# Substitutions in an antibody Fv against a cyanovirin-N domain protein

The starting design is an antibody Fv modelled against a cyanovirin-N domain-containing protein from Dikarya. It sits mainly on the target's strands, which it meets with CDR-H2, CDR-H3 and CDR-L3. All structures and binding outcomes here are computer predictions, not measurements.

Target sequence: MQFNRLTLLIAAAALTGLSQAYVVQLYTGTECTGDSWERNVWDNTCAHEKGFQSFRMTTNGGSLQLMTIYSPQACAGVSTFQGCVTGVNSITLGQCFNAVNGAGGSNALSSYSSAAHCPN

Starting design: VH: EVQLVQSGAEVKKPGSSVKVSCKASGGTFRDYAISWVRQAPGQGLEWMGVISPMFDNTNYAQKFQGRVTITADESTSTAYMELSSLRSEDTAVYYCARTNTPGGDDGGLEYWGQGTLVTVSS VL: NFMLTQPHSVSESPGKTVTISCTRSSGSIGVQAVQWYQQRPGSAPTTVIYDDNKRPSGVPDRFSGSIDSSSNSASLTISGLKTEDEADYYCQSYDNSNNHKVFGGGTKLTVL

Structure prediction before any mutation:
């Protein structure tokens, strides 16, 4: 039995580990109320969105991904929420969280691979 | 004022590589993603990929995956696009273009370089 | 994966109004922001509409953008057409499923 096909699968698995996204449902109101839409947030990117006040994570992404949500200057703005997408004490899938800055909402989300912030 | 200044035109043989530079001035280099977009003669705009210095990340259009490498040197505020294994259909004007949304690489391209003509002929 | 389809060319007389369409092949046009670029011969593109319907500073208000959910399309409308509006126009959006920017094929506007 040769490992040629297994070697190819290992190489493919390594390539798929380079680009992962978590998925959120974003809501115009607090407490996951109002109009809503889905957004993929790819690792090591910033997703700029129209205003939202709350969210649920519907698909966790890869390990080490740190979710950060911002207002009002996109991913240069102030953090309105932060948490790891997997692991112990990570964001619970399907749970609603508010992401507000005083009376205002948020307008961006990022994903960042950080072993320091999101071990395992 | 934001400006993107690209390196000069190049003539290349099939099978070789080209590396185009894009020097950015105005604003904080690391805050804004830079995309590369090409335009073959008489054709439309084609997105090639992006680098985000904020996240030290690149992403390439599937068509160019394996042939394109986009890099940045924050100390000189310069992005680079290298395209390898050149063919005659790679003859095009290559543009760098920058967003105006801090950290965002999913939005529009507000600032454009002047373009670099790359001609691939034997 | 989706495509943005534009008419190959449009023409209209000075002073009249022209509309350039940009139809998304799959998924909703309204979910991701649409930009419009103007490109004159020999020049780099410039933005005339961003975020569906907003104008950058310096772009005249005779340029407008809109979204039509029923036809799954975006439109660029230029009223009071001037000869300097003769250019190529591209729509652009973002493919969230693949993390790529997508351009329309471009429309050559002739002002006769």
């Amino acid at each position: 039995m040769q490992f040629n096909r297994l070697t190819l699968l290992i190489a493919a698995a390594a390539l798929t580990g380079l680009s992962q996204a978590y998925v959120v449902q974003l809501y115009t109101g607090t407490e996951c109320t109002g109009d809503s839409w889905e957004r993929n947030v790819w690792d090591n990117t910033c997703a700029h969105e129209k205003g939202f006040q709350s969210f649920r994570m519907t698909t966790n992404g890869g390990s080490l991904q740190l979710m950060t949500i911002y207002s009002p200057q996109a991913c240069a703005g102030v953090s309105t929420f932060q948490g790891c997408v997997t692991g112990v004490n990570s964001i619970t899938l399907g749970q609603c969280f508010n992401a507000v800055n005083g009376a205002g909402g948020s307008n961006a989300l990022s994903s960042y691979s950080s072993a320091a912030h999101c071990p395992n | 004022e934001v400006q993107l200044v690209q390196s000069g035109a190049e003539v290349k043989k099939p099978g070789s590589s080209v590396k185009v530079s894009c020097k950015a001035s105005g604003g904080t280099f690391r805050d804004y993603a830079i995309s590369w977009v090409r335009q073959a003669p008489g054709q439309g705009l084609e997105w090639m990929g992006v680098i985000s210095p904020m996240f030290d990340n690149t992403n390439y259009a599937q068509k160019f995956q394996g042939r394109v490498t986009i890099t940045a040197d924050e100390s000189t505020s310069t992005a680079y696009m290298e395209l390898s294994s050149l063919r005659s259909e790679d003859t095009a004007v290559y543009y760098c273009a920058r967003t105006n949304t801090p950290g965002g690489d999913d939005g529009g391209l507000e600032y454009w370089g002047q373009g670099t003509l790359v001609t691939v002929s034997s | 994966n989706f495509m943005l389809t534009q008419p190959h060319s449009v023409s209209e007389s000075p002073g009249k109004t022209v509309t350039i369409s940009c139809t998304r092949s799959s998924g909703s046009i309204g979910v991701q922001a649409v930009q419009w670029y103007q490109q004159r011969p020999g020049s780099a593109p410039t933005t005339v509409i961003y975020d569906d319907n907003k104008r950058p500073s310096g772009v005249p208000d005779r340029f407008s953008g809109s979204i039509d959910s029923s036809s799954n399309s975006a439109s660029l409308t230029i009223s009071g057409l001037k000869t300097e509006d003769e250019a190529d126009y591209y729509c652009q959006s973002y493919d969230n499923s693949n993390n790529h920017k997508v351009f329309g094929g471009g429309t050559k506007l002739t002002v006769l």

Numbering is sequential along each chain rather than by an antibody scheme. In CDR-H3, VH D106 forms a salt bridge with target R39, lies against A47 and H48, and hydrogen-bonds to the H48 backbone. Nearby, VH T101, P102 and D105 meet target H48, C75 and T45, respectively. In CDR-H2, VH F55 covers target N44, T45, C46 and S110, while VH N57 bonds to the N44 backbone. From CDR-L3, VL N96 engages target N40 and W42, and VL N99 leans on W42.

## Step 1: VL N96S

VL N96S gives a predicted loss. The asparagine rests against target N40, hydrogen-bonds to that residue's backbone, and bonds through its own backbone to target W42. Serine may be too short to keep this arrangement, though its placement is uncertain. The starting design remains the template, the best design so far.

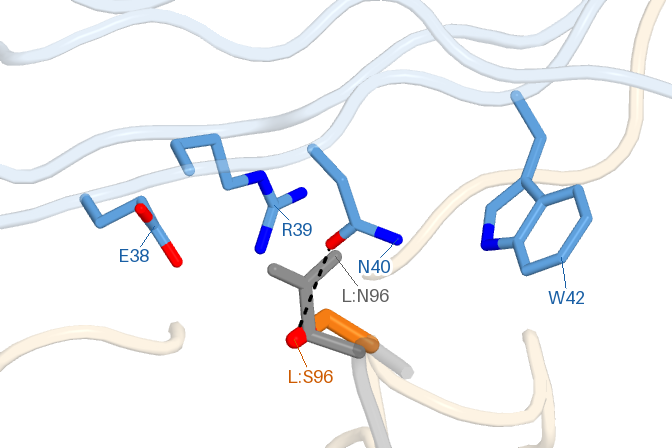
VL N96S, with the old side chain in gray, the new one in orange, and target E38, R39, N40 and W42 in blue. Here and below, any dashes link polar atoms that lie close in one sampled model; the text follows the consensus of the predictions, so the two can differ.

## Step 2: VL N96I and VL N99M

With VL N96I and N99M, predicted affinity decreases sharply. The two asparagines contact target N40 and W42, and neither replacement can be placed reliably. Losing polar groups here is a plausible cost, but the two effects cannot be separated.

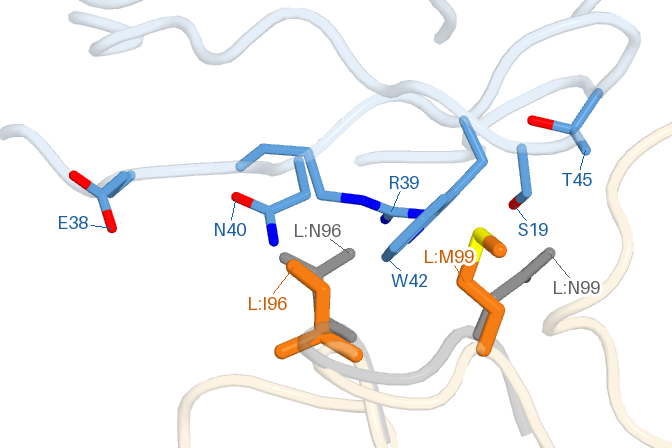
VL N96I and N99M laid onto the earlier design's pose, near target R39, N40, W42 and T45.

## Step 3: VH F55Y and VL N96D

Together, VH F55Y and VL N96D are predicted to boost binding. The aspartate keeps the asparagine's contacts and adds a salt bridge to target R39 and a further hydrogen bond to N40. The tyrosine stays against target N44 and T45 but gives up C46 and S110. A carboxylate of asparagine's size beside an arginine looks the likelier source of the gain, although neither substitution is tested alone. Both enter the template.

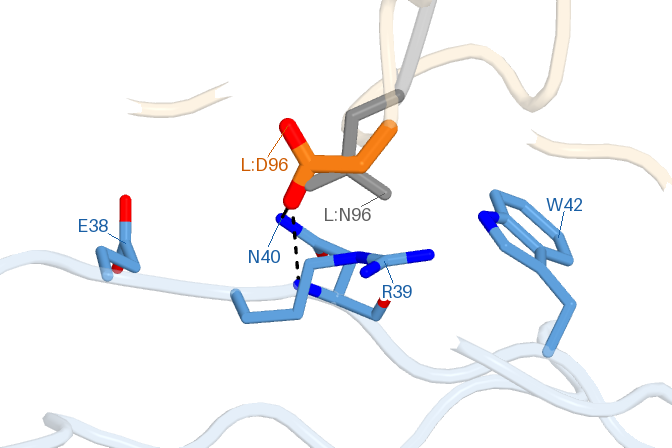
VL N96D with target E38, R39, N40 and W42.

## Step 4: VH D105L

VH D105L is predicted to be very harmful. In the template the aspartate only grazes target C46, and the leucine has no dependable placement, so contacts do not explain the size of the loss. The aspartate may help maintain the shape or charge of CDR-H3.

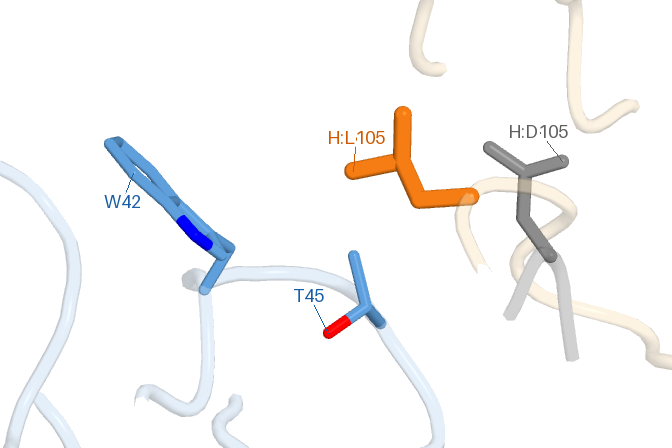
VH D105L laid onto the earlier design's pose, beside target W42 and T45.

## Step 5: VH D106E and VH G107R

Pairing VH D106E with G107R brings a large predicted loss. VH D106 bridges to target R39 and now bonds to both the backbone and side chain of H48, while VH G107 makes no lasting contact. The variant's geometry is uncertain. Glutamate keeps the charge but may overshoot these partners, or the arginine may crowd the loop and offset its negative charge.

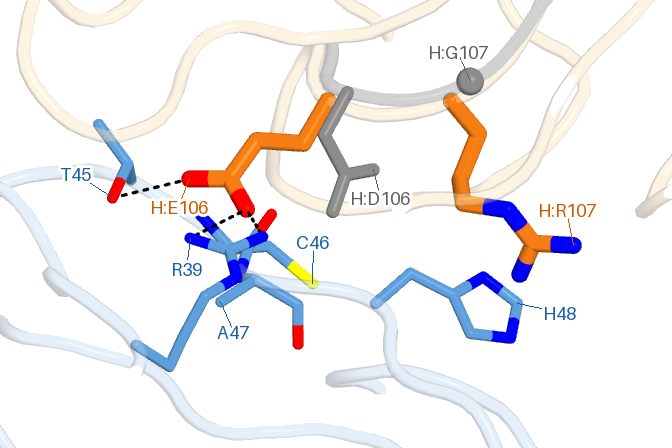
VH D106E and G107R with target R39, A47 and H48.

## Step 6: VH G104Y and VL Y94W

The predicted effect of VH G104Y with VL Y94W is strongly negative. The glycine just brushes target C46, and VL Y94 lies against target R39. Both replacements add bulk and neither settles convincingly, so crowding at either site could be responsible, as could the loss of glycine's backbone freedom.

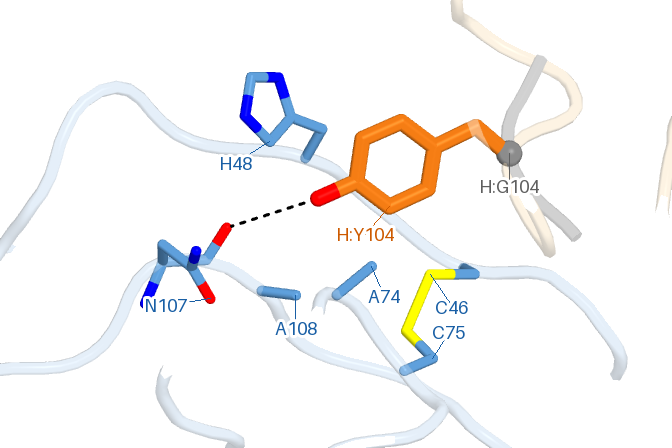
VH G104Y among target C46, H48, A74 and C75.

## Step 7: VH Y55N

VH Y55N is predicted to diminish binding greatly. The tyrosine lies across target N44 and T45, whereas the asparagine cannot be located with confidence. A small amide probably cannot replace the broad packing surface that either tyrosine or phenylalanine offers.

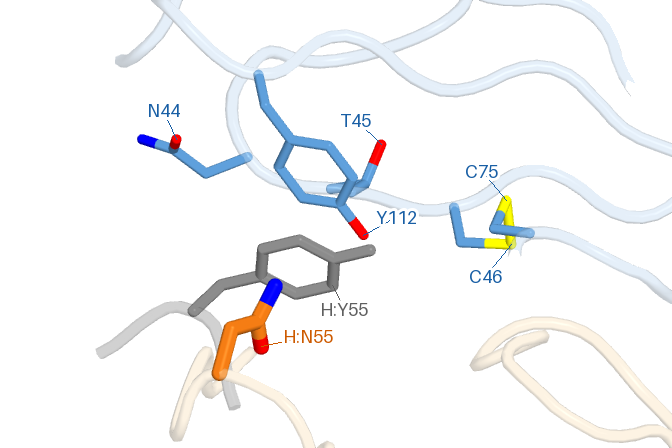
VH Y55N with target N44, T45, C46 and Y112.

## Step 8: VL V31I and VL N99W

Predicted affinity decreases steeply with VL V31I and N99W. Each original residue meets a target tryptophan, the valine at W37 and the asparagine at W42. There may be little spare room beside these rings, but without a trustworthy structure neither enlargement can be singled out.

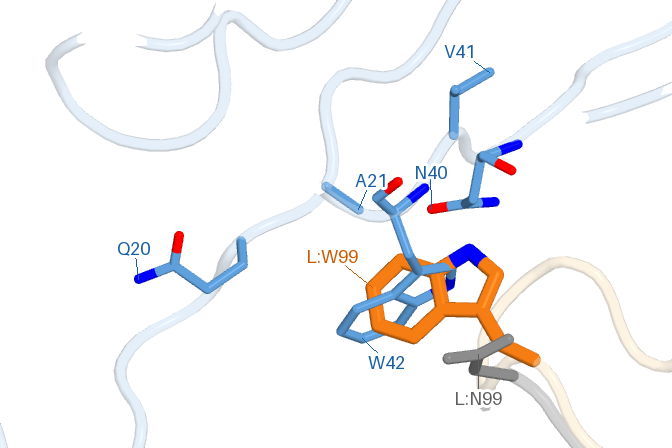
VL N99W laid onto the earlier design's pose, near target N40, V41 and W42.

## Step 9: VH Y55L and VL G30Q

A large predicted loss follows from VH Y55L with VL G30Q. In the template, the tyrosine covers target N44 and T45, and the glycine backbone bonds to target K50. Where their replacements sit is unclear. As in step 7, the result fits a preference for an aromatic ring at VH 55, though glutamine could also distort CDR-L1.

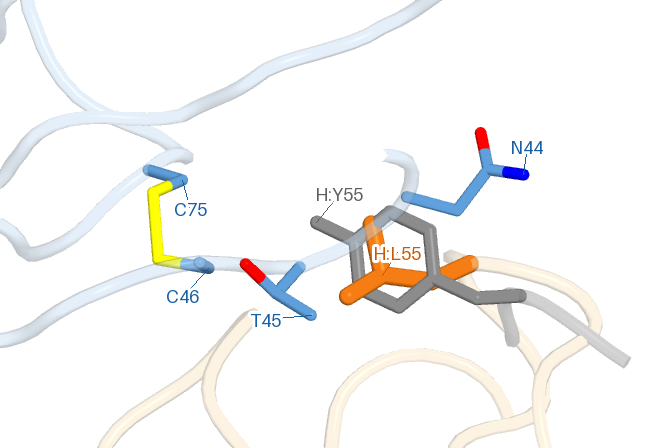
VH Y55L with target N44, T45, C46 and C75.

## Step 10: VH G104Y and VH D106M

Combining VH G104Y and D106M is predicted to be highly harmful. Methionine cannot reproduce the aspartate's salt bridge to target R39 or its hydrogen bonding at H48, and tyrosine again replaces a glycine that skims target C46. The modelled arrangement is unreliable, and either change could account for the loss.

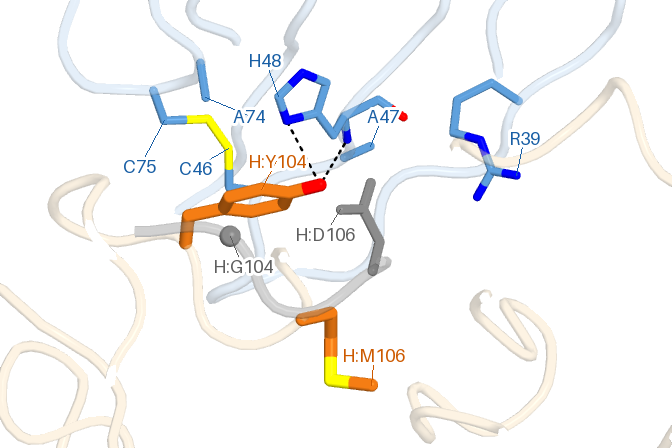
VH D106M and G104Y with target R39, C46, H48 and C75.

## Step 11: VH D106Y

On its own, VH D106Y has a strongly negative predicted effect. The carboxylate linking target R39 and H48 is gone, and the ring finds no well-defined position. This result isolates the position and, consistent with the glutamate and methionine variants, suggests that a short, acidic side chain suits it.

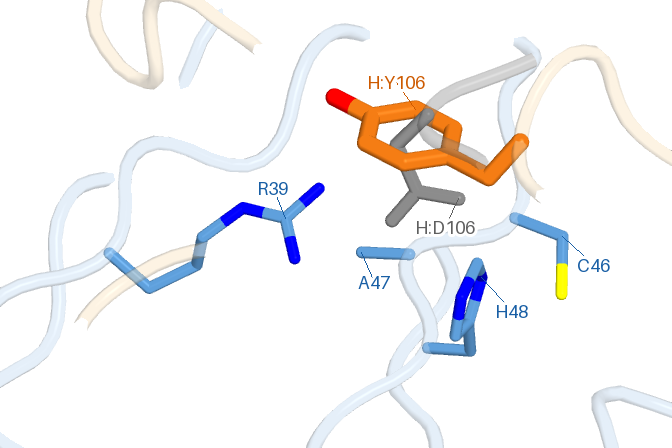
VH D106Y laid onto the earlier design's pose, with target R39, C46, A47 and H48.

## Step 12: VL A33F

Predicted affinity increases with VL A33F. The alanine has no consistent contact, while phenylalanine reaches from CDR-L1 to target H48 and the loop residues E49, K50 and Q73. The ring probably fills vacant space, since even these polar side chains offer carbon surfaces to lie against. Elsewhere, VH Y55 picks up target Y112. The template now includes VL F33.

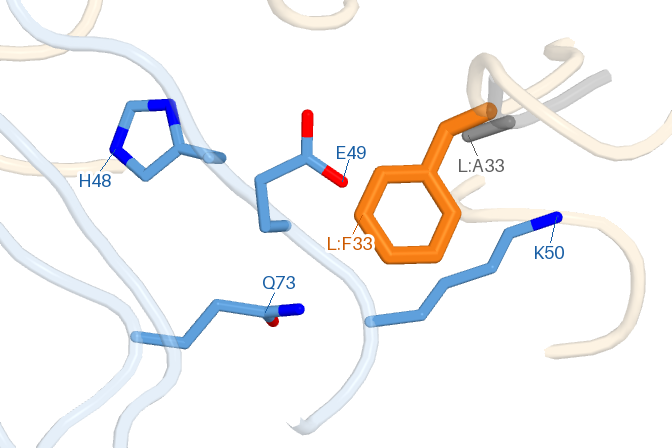
VL A33F with target H48, E49, K50 and Q73.

## Step 13: VH G107S and VL N98I

VH G107S with VL N98I yields a predicted gain. Serine hydrogen-bonds to target H48, where glycine has no stable contact, while VL 98 only grazes target W42 before and after. The new bond is the more obvious explanation, but a contribution from isoleucine cannot be excluded. Both are carried into the template.

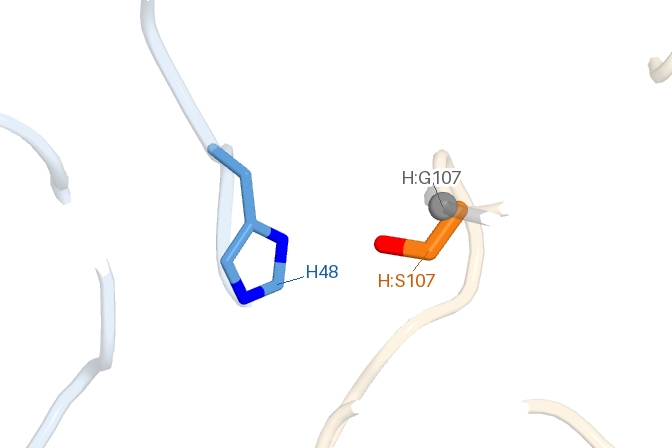
VH G107S beside target H48.

## Step 14: VL D52W

VL D52W is predicted to be harmless, leaving binding about the same. In CDR-L2, a salt bridge to target K50 gives way to a ring lying against the same lysine, and the two interactions seem roughly to balance. The template keeps the aspartate.

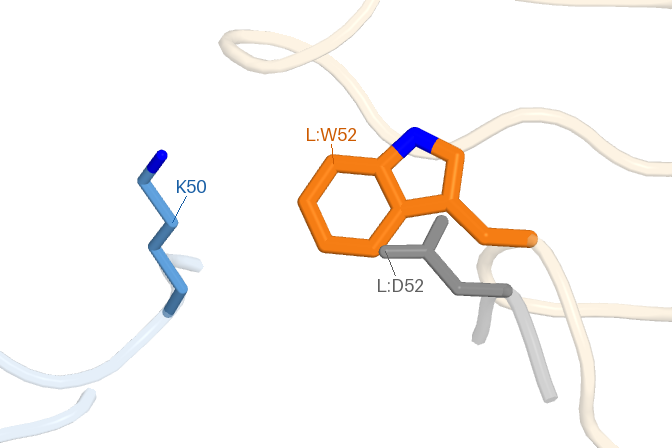
VL D52W beside target K50.

## Step 15: VH S107Q and VL N99L

VH S107Q and VL N99L together are predicted to diminish binding severely. Glutamine still touches target H48 but loses the serine's hydrogen bond. Leucine retains target W42 and adds L18, and the VL Q32 backbone gains a bond to target K50. However, VH N57, VH D105 and VL D96 lose their packing against target N44, T45 and N40, respectively. One or both substitutions may shift the Fv enough to loosen its central contacts, and neither is kept.

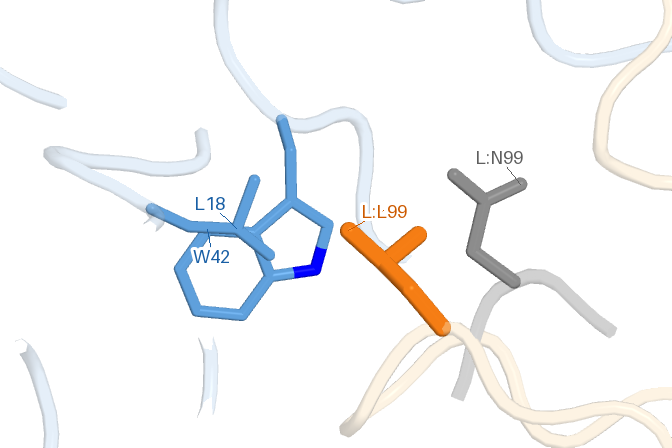
VL N99L with target L18 and W42.

## The final design and what the target favors

The best design is the template from step 13, carrying VH F55Y and G107S with VL A33F, N96D and N98I. It shows a large predicted gain over the start, and its interface is modelled with confidence.

Final design: VH: EVQLVQSGAEVKKPGSSVKVSCKASGGTFRDYAISWVRQAPGQGLEWMGVISPMYDNTNYAQKFQGRVTITADESTSTAYMELSSLRSEDTAVYYCARTNTPGGDDSGLEYWGQGTLVTVSS VL: NFMLTQPHSVSESPGKTVTISCTRSSGSIGVQFVQWYQQRPGSAPTTVIYDDNKRPSGVPDRFSGSIDSSSNSASLTISGLKTEDEADYYCQSYDDSINHKVFGGGTKLTVL

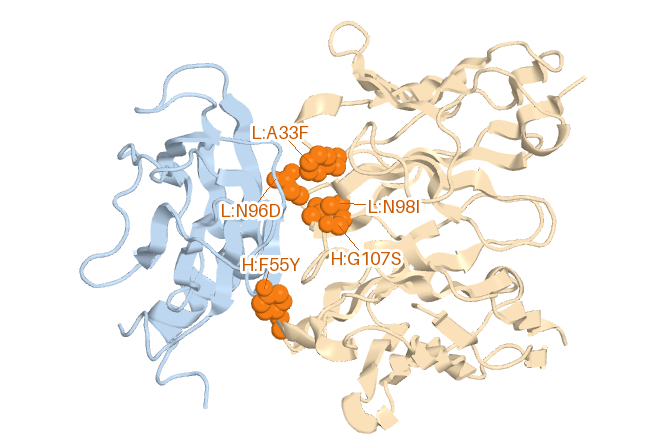
The whole final complex, with the target in pale blue, the binder in pale orange and the side chains that differ from the start as orange spheres.

The predictions favor a polar center built from short side chains. Aspartate at VH 106 ties target R39 to H48, aspartate at VL 96 engages target R39, N40 and W42, and serine at VH 107 adds a hydrogen bond to H48. Support for the latter two comes from paired substitutions. Around this center, aromatic rings are favored at VH 55, over target N44, T45 and Y112, and at VL 33, against target E49, K50 and Q73. VL 52 accepts either aspartate or tryptophan beside target K50.

The clearest things to avoid are leucine at VH 105, tyrosine at VH 106, asparagine at VH 55 and serine at VL 96. Paired substitutions also argue, less directly, for keeping the glycines at VH 104 and VL 30, the asparagine at VL 99 and a small residue at VH 107. Overall, the predictions favor adding bulk where it reaches unused target surface while preserving the compact hydrogen bonds to the strands.